User: How does this antibody Fv sit on its target, an ArnR1-like winged helix-turn-helix domain-containing protein from unclassified Nitrososphaerota?

Starting design: VH: EVQLQESGPSLVKPSQTLSLTCSVTGDSVTSGYWSWIRKFPGNKLEYMGYILTDGRAYYHPSLKSRISITRDTSKNQYYLQLNSVTTEDTATYYCARGTQEYWGQGTSVTVSS VL: DIVLTQSPATLSVTPGDSVSLSCRASQSLEYNVHWYQQKSHESPRLLIKYTSELLSGIPSRFSGSGSGTDFTLSINSVETEDFGMYFCQQNYPYRYTFGGGTKLEIK

Target, possibly a single domain: MVHNNATVTDTLAIILASATGKGVSDKEIMSRTHLSYNYLLRYLTVLFQNVLIEYDESTNLLTTSEKGKRLLVTCKEIRKFIH

Structure prediction before any mutation:
């Protein structure tokens, strides 16, 4: 996804969607969002602080929490109304 | 406003377990992540670990065999337990929230015979 | 594990001097280095995040620079309130490590 079409909300949603299920590396999220690592860390900090994403140090994988999955569903519904 | 306050013993004997409490007001211990940091004599800081909303804890590798971070959501507190302490564990212990923008005042712990 | 090496360990200056504190990382961090100040009998205070972003309320005499493995905290015209410990810190991958610190003290 090209960054020039994303809002902060869109970028947060892409990160959350990428990390559903088994989990993903930060490198994989960088690839999907086209963010530099320091900008990715800023988004991840917000997600982590609000318990929308989780980190497993044994695998170094990020996984969207149950709260994050619920927010992602809400974001998809809002996007339908906007478009 | 989030406020954190450490409490526990100021003196612990070698080989015993150090147990500290962080009491949190202004936020829930289930709504973020909560950490323990310590400052040694000589002014070095060590990030000891943190606990997340689902109760998983993450620890500094050098402490992993003897550290435990737990919580009691009904009291809105989280805890540090450090087993088998030595004089090298003498430090000021801090609890902190998230990206460490909210810190407790710190509690001084001496490990001595 | 990522090691942050701060130098010098102690920096003795007269108020009004300008100083630079160094933080070197064992691997590239891009801009993911943060700076804390800790004065005697106080908790650490975050000054700068992401190498150069000054937090609200921090005096403009503080600045940060660097990238990759070499990072610098600069203080233009040190004031008496600035004496204390300074730590660099990193949080990749969600494990925070601190540098060994630099003590800024009056000459």
């Amino acid at each position: 996804m090209v960054h020039n079409n994303a809002t902060v909300t869109d970028t947060l949603a892409i990160i959350l969607a990428s990390a559903t299920g088994k989990g993903v590396s930060d490198k994989e999220i960088m690839s999907r969002t086209h963010l530099s690592y320091n900008y990715l860390l800023r988004y991840l900090t917000v997600l982590f602080q609000n318990v929308l994403i989780e980190y497993d140090e044994s695998t170094n994988l990020l996984t969207t929490s149950e709260k994050g999955k619920r927010l992602l569903v809400t974001c998809k519904e809002i996007r339908k109304f906007i478009h | 406003e989030v406020q954190l306050q450490e409490s526990g013993p100021s003196l612990v004997k070698p080989s015993q377990t150090l147990s500290l409490t962080c009491s949190v007001t202004g936020d829930s211990v289930t709504s973020g992540y909560w950490s323990w940091i310590r400052k040694f004599p000589g002014n070095k800081l060590e990030y000891m670990g943190y606990i997340l909303t689902d109760g998983r804890a993450y620890y500094h590798p050098s402490l992993k065999s003897r550290i435990s971070i737990t919580r009691d959501t009904s009291k809105n507190q989280y805890y540090l337990q450090l087993n088998s302490v030595t004089t090298e564990d003498t430090a000021t212990y801090y609890c902190a929230r998230g990206t460490q923008e909210y810190w407790g005042q710190g509690t001084s712990v001496t490990v001595s015979s | 594990d990522i090691v942050l090496t701060q130098s010098p360990a102690t920096l003795s200056v007269t108020p009004g001097d300008s100083v630079s504190l160094s933080c070197r990382a064992s691997q590239s961090l891009e801009y993911n280095v943060h700076w804390y100040q800790q004065k005697s009998h106080e908790s650490p205070r975050l000054l700068i995040k992401y190498t150069s972003e000054l937090l609200s309320g921090i005096p403009s005499r503080f600045s940060g620079s660097g990238s990759g493995t070499d990072f610098t905290l600069s203080i233009n015209s040190v004031e008496t309130e600035d004496f204390g410990m300074y730590f660099c810190q990193q949080n990749y991958p969600y494990r925070y490590t601190f540098g060994g610190g630099t003590k800024l003290e009056i000459k």

Model: It has no reliably predicted placement. All structures and binding outcomes here are computed, without experimental support. Residues are numbered sequentially along each chain.

User: What does light-chain Leu29Glu/Tyr92Met do?

Model: Neither old residue has contacts that can be assigned. Computed binding goes up, making this variant the incumbent. Glu29 in CDR-L1 forms a salt bridge with target Lys27, while Met92 in CDR-L3 lies against target helix residues Tyr37 and Leu41. Charge pairing and a flexible nonpolar side chain may both help, but their contributions cannot be separated.

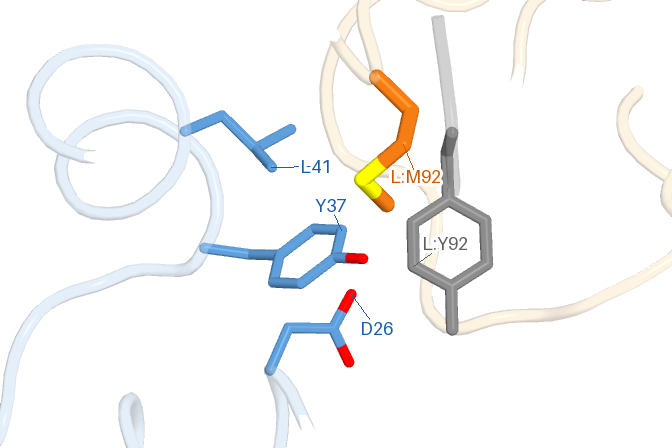
Light-chain Tyr92Met near target Asp26, Tyr37 and Leu41, with the old side chain gray, the new orange and target residues blue. These views use one predicted model apiece and draw its polar contacts as dashes; a bond that most other predictions lack is treated as absent in the text.

User: What about light-chain Met92Gln/Tyr94Asn?

Model: Met92 covers that helix patch, and Tyr94 nestles among target Leu44, Phe48, Tyr55 and Leu62. Predicted binding is much weaker, with no dependable pose. Polar amides probably suit these largely hydrophobic surfaces poorly.

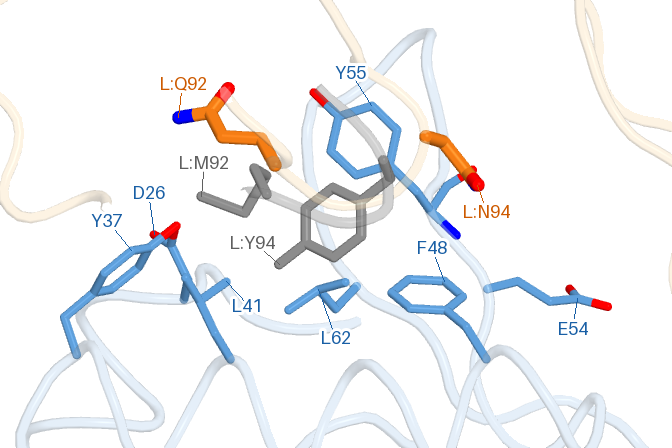
Light-chain Met92Gln/Tyr94Asn with target Tyr37, Leu41, Phe48, Tyr55 and Leu62.

User: And heavy-chain Gln100Leu?

Model: Gln100 in CDR-H3 makes no consistent target contact. The modelled interaction gets weaker, and the placement becomes uncertain. The contacts do not explain why.

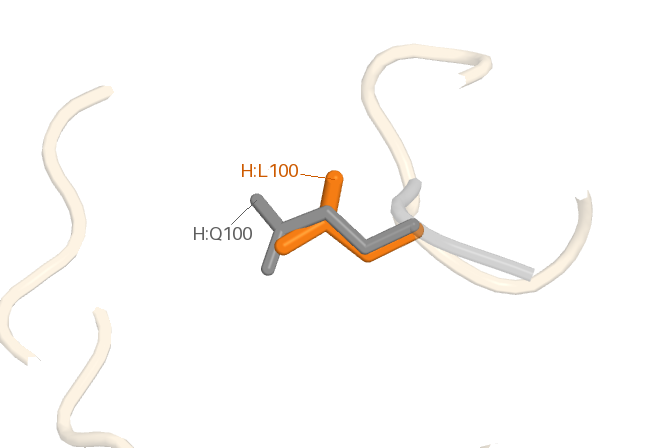
Heavy-chain Gln100Leu, with no target residue close enough to draw.

User: How does heavy-chain Gly32Asn/Tyr58Leu with light-chain Pro93Leu fare?

Model: Gly32 grazes target Gln49. Tyr58 rests against target Tyr55 and Glu57 and hydrogen-bonds to the former's backbone, while Pro93 meets target Leu44 and Thr45. Computed binding goes down sharply, leaving no clear pose. Losing tyrosine's hydrogen bond or changing the loop shapes that glycine and proline allow could be responsible.

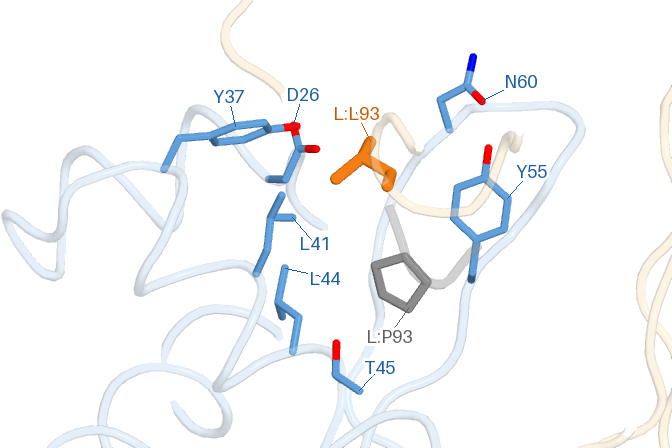
Light-chain Pro93Leu, laid onto the earlier pose, near target Leu41, Leu44 and Thr45.

User: What about heavy-chain Tyr59Val/Thr99Pro with light-chain Tyr94Asn?

Model: Tyr59 hydrogen-bonds through its backbone to target Glu57, Thr99 brushes target Gln49, and Tyr94 occupies the hydrophobic patch. The combination is predicted to be highly damaging, and no reliable placement emerges. Removing the Tyr94 ring is again a suspect, though proline might also distort CDR-H3.

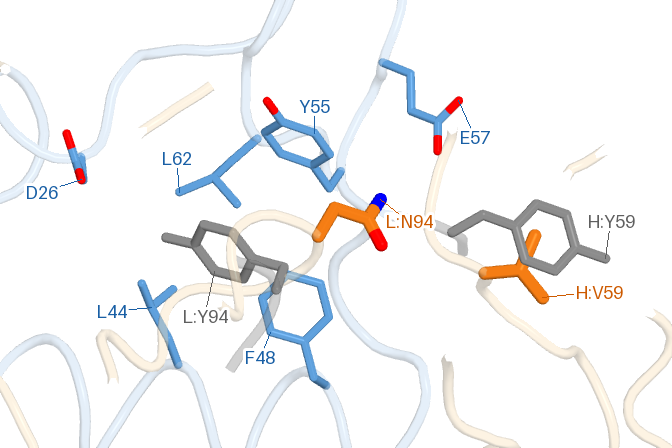
Light-chain Tyr94Asn and heavy-chain Tyr59Val with target Leu44, Phe48, Tyr55 and Glu57.

User: What does light-chain Arg95Leu do?

Model: Arg95 in CDR-L3 forms a salt bridge with target Asp26 and leans on target Tyr55. Predicted binding is weaker, and the pose is unresolved. In this setting, the charge pair may help hold the loop in place.

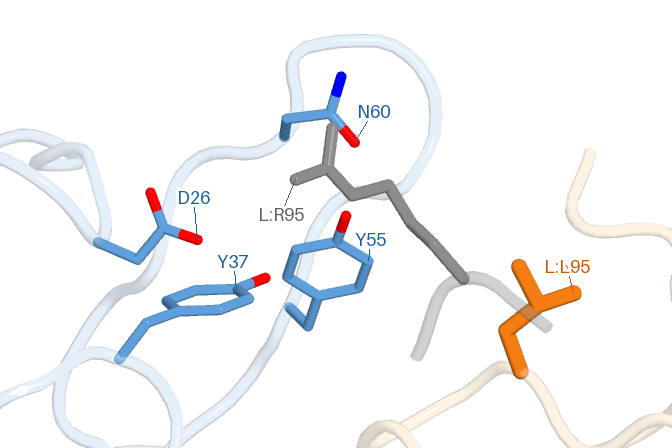
Light-chain Arg95Leu near target Asp26, Tyr37, Tyr55 and Asn60.

User: And heavy-chain Tyr59Phe/Thr99His with light-chain Tyr94His?

Model: The old residues meet target Glu57, Gln49 and the Phe48 patch, respectively. The modelled interaction gets much weaker, without a trustworthy pose. Phenylalanine can keep a backbone bond, so suspicion falls more on the histidines, one of which offers the patch a smaller, more polar ring.

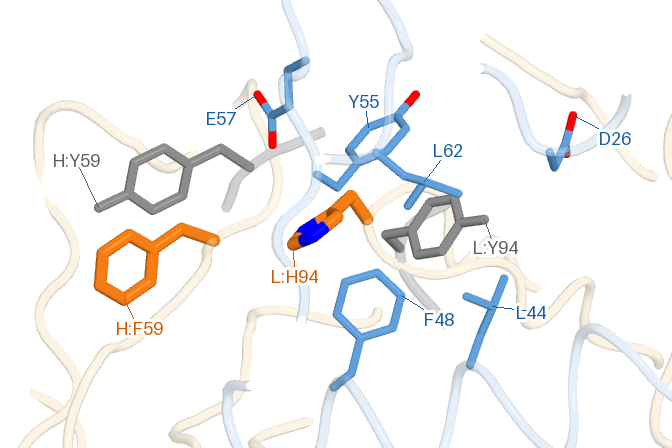
Light-chain Tyr94His and heavy-chain Tyr59Phe with target Leu44, Phe48, Tyr55 and Glu57.

User: What about heavy-chain Leu52Val?

Model: Leu52 in CDR-H2 touches target Phe48. Computed binding goes up greatly, and this becomes the incumbent. Val52 sits against target strand residue Glu54. Heavy-chain Tyr33 leaves target Gln49 for Val51 and Ile53, hydrogen-bonding to the Ile53 backbone, while light-chain Asn32 loses its packing against target Asn38. The shorter side chain plausibly lets the heavy chain settle along the strand.

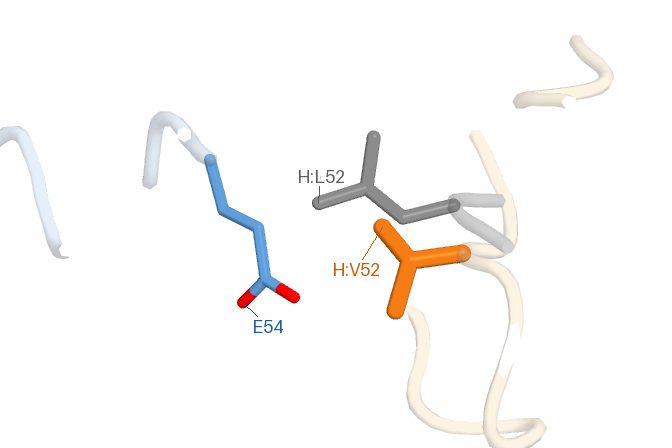
Heavy-chain Leu52Val beside target Glu54, with the old binder laid onto the new pose.

User: How does heavy-chain Thr99Val with light-chain Asn32Ile fare?

Model: Thr99 now rests on target Gln49, and Asn32 hydrogen-bonds to target Asn38. Predicted binding is far weaker. Val99 has no steady partner, and Ile32 contacts target Asn38 and Leu41. The binder shifts: heavy-chain Tyr33 gives up target Val51 and Ile53, joining heavy-chain Thr53 at target Gln49. Losing the hydrogen bonds to both helix and strand may outweigh the new contacts.

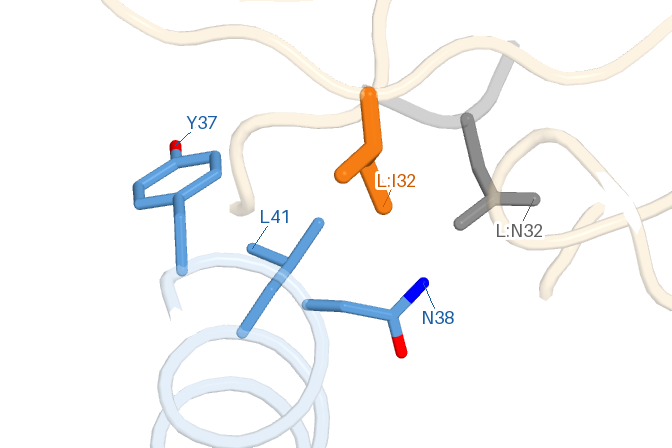
Light-chain Asn32Ile with target Tyr37, Asn38 and Leu41.

User: And light-chain Tyr96Trp?

Model: Tyr96 only skims target Phe48. The swap is predicted to be tolerated, with binding about level, so the incumbent stays. Trp96 finds no lasting contact, and light-chain Arg95 loses its hold on target Tyr55. The larger ring seems to add nothing.

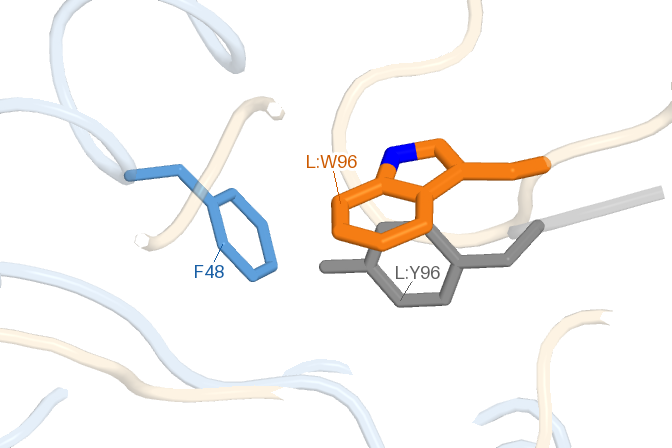
Light-chain Tyr96Trp near target Phe48.

User: What does light-chain Arg95Leu do in this incumbent?

Model: Here Arg95 lies against target Tyr55 and hydrogen-bonds to it. Computed binding goes down steeply. Leu95 still touches Tyr55, but heavy-chain Lys64 loses its packing against target Ser58. The missing hydrogen bond probably matters when nothing else compensates.

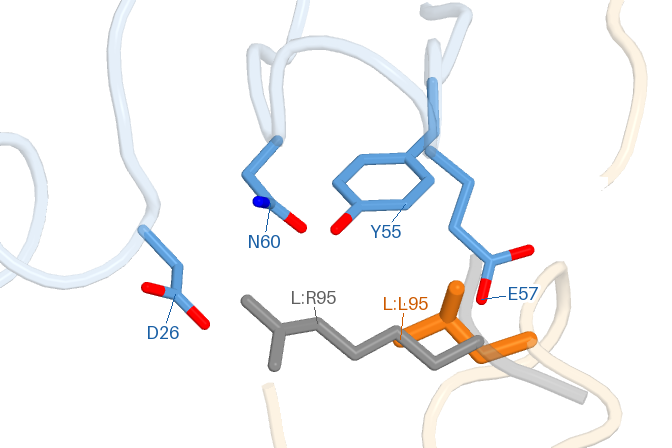
Light-chain Arg95Leu with target Asp26, Tyr55, Glu57 and Asn60.

User: What about heavy-chain Thr99Val with light-chain Asn32Ile/Arg95Leu?

Model: Thr99 touches target Gln49, while Asn32 and Arg95 hydrogen-bond to target Asn38 and Tyr55. The modelled interaction gets far weaker, and the binder has no definite placement. Removing both polar links is a plausible cause.

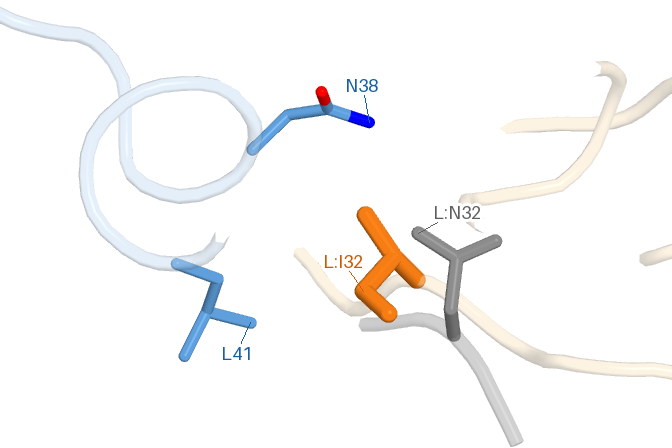
Light-chain Asn32Ile beside target Asn38 and Leu41.

User: And heavy-chain Gln100Leu with light-chain Asn32Ile/Arg95Leu?

Model: Gln100 has no regular partner, and the other two supply those same hydrogen bonds. This variant is predicted to be severely damaging. Neither leucine engages the target steadily, and Ile32 meets target Asn38 and Leu41. The pose moves, again pulling heavy-chain Tyr33 off target Val51 and Ile53. Both shifted variants share Asn32Ile, which implicates it without isolating it.

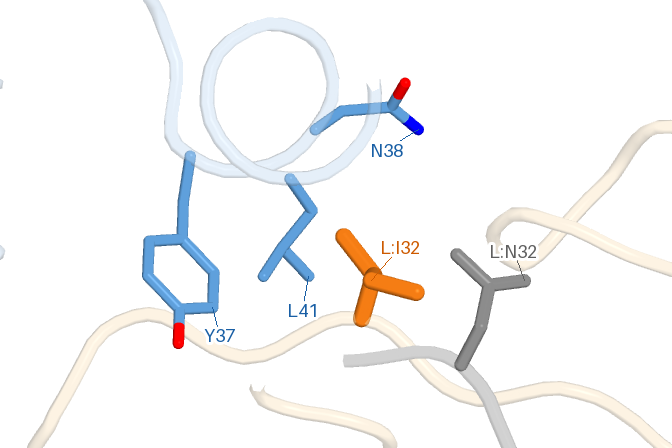
Light-chain Asn32Ile near target Tyr37, Asn38 and Leu41.

User: How does heavy-chain Gly32Asp/Tyr33Leu with light-chain Asn91Asp fare?

Model: Gly32 and Asn91 lightly touch target Val51 and Leu41, respectively. Tyr33 in CDR-H1 spans target Phe48, Val51 and Ile53, bonding to the Ile53 backbone. Predicted binding is much weaker, with no credible pose. Leucine cannot make that bond, and new charges beside hydrophobic residues may add to the cost.

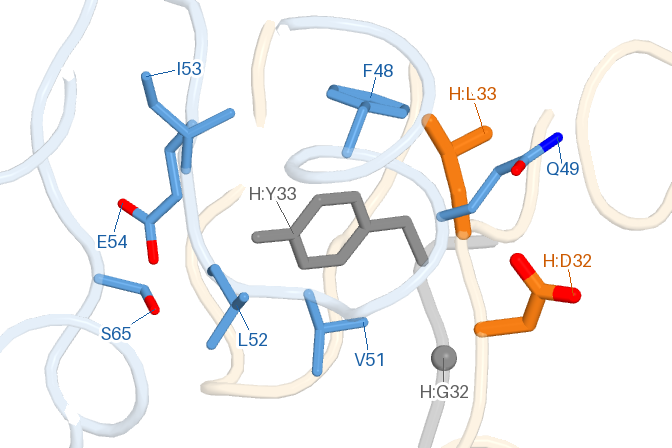
Heavy-chain Gly32Asp/Tyr33Leu, laid onto the earlier pose, near target Phe48, Gln49, Val51 and Ile53.

User: What does light-chain Tyr50His do?

Model: This CDR-L2 tyrosine hydrogen-bonds to target Thr45. Computed binding is essentially unchanged, and the incumbent is kept. His50 makes no persistent contact, suggesting that the bond contributes little.

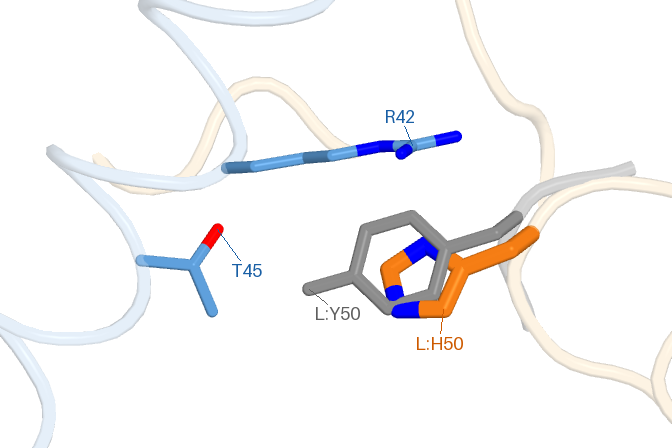
Light-chain Tyr50His with target Arg42 and Thr45.

User: What about heavy-chain Gly98Val/Thr99Val with light-chain Arg95Leu?

Model: Gly98 grazes target Phe48, Thr99 rests on target Gln49, and Arg95 touches and hydrogen-bonds to target Tyr55. The modelled interaction gets stronger, giving a new incumbent. Val98 has no steady contact, Val99 keeps Gln49, and Leu95 lies across target Tyr55 and Glu57.

Heavy-chain Tyr33 gains a hydrogen bond to the target Val51 backbone, and heavy-chain Asp54 no longer sits close to the like-charged target Glu54. These changes may outweigh the packing that heavy-chain Tyr50 and Lys64 lose on target Phe48 and Ser58. Only Gly98Val is new, so it may adjust CDR-H3 in a way that accommodates the other swaps, but no variant tests it alone.

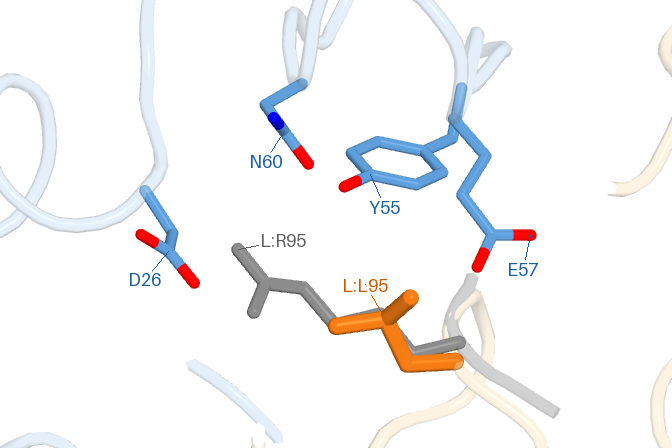
Light-chain Arg95Leu among target Asp26, Tyr55, Glu57 and Asn60.

User: Which design comes out best, and what does this target want?

Model: That incumbent, whose predicted binding is far stronger than the starting design's, with a confidently modelled interface. It carries heavy-chain Leu52Val/Gly98Val/Thr99Val and light-chain Leu29Glu/Tyr92Met/Arg95Leu.

Final design: VH: EVQLQESGPSLVKPSQTLSLTCSVTGDSVTSGYWSWIRKFPGNKLEYMGYIVTDGRAYYHPSLKSRISITRDTSKNQYYLQLNSVTTEDTATYYCARVVQEYWGQGTSVTVSS VL: DIVLTQSPATLSVTPGDSVSLSCRASQSEEYNVHWYQQKSHESPRLLIKYTSELLSGIPSRFSGSGSGTDFTLSINSVETEDFGMYFCQQNMPYLYTFGGGTKLEIK

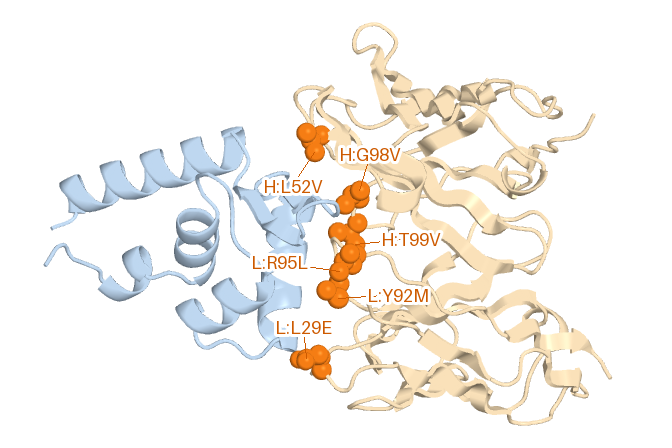
The whole final complex, with the target pale blue, the binder pale orange and side chains that differ from the start as orange spheres.

The predictions favor nonpolar and aromatic cover for target Tyr37, Leu41, Leu44 and Phe48, supplied by light-chain Met92, Pro93 and Tyr94, alongside a hydrogen bond from light-chain Asn32 to target Asn38. Along the target's strand and adjoining loop, they favor a compact valine at heavy-chain position 52 and tyrosines that both pack and hydrogen-bond at heavy-chain positions 33 and 58. Salt bridges from heavy-chain Arg56 to target Glu54 and from light-chain Glu53 to target Arg42 also appear, though no swap probes them.

The predictions disfavor leucine at heavy-chain position 100, and combinations that put small polar residues at light-chain 94, isoleucine at light-chain 32, or leucine at heavy-chain 33 or 58. At light-chain 95 they favor keeping arginine unless leucine comes together with heavy-chain Gly98Val/Thr99Val.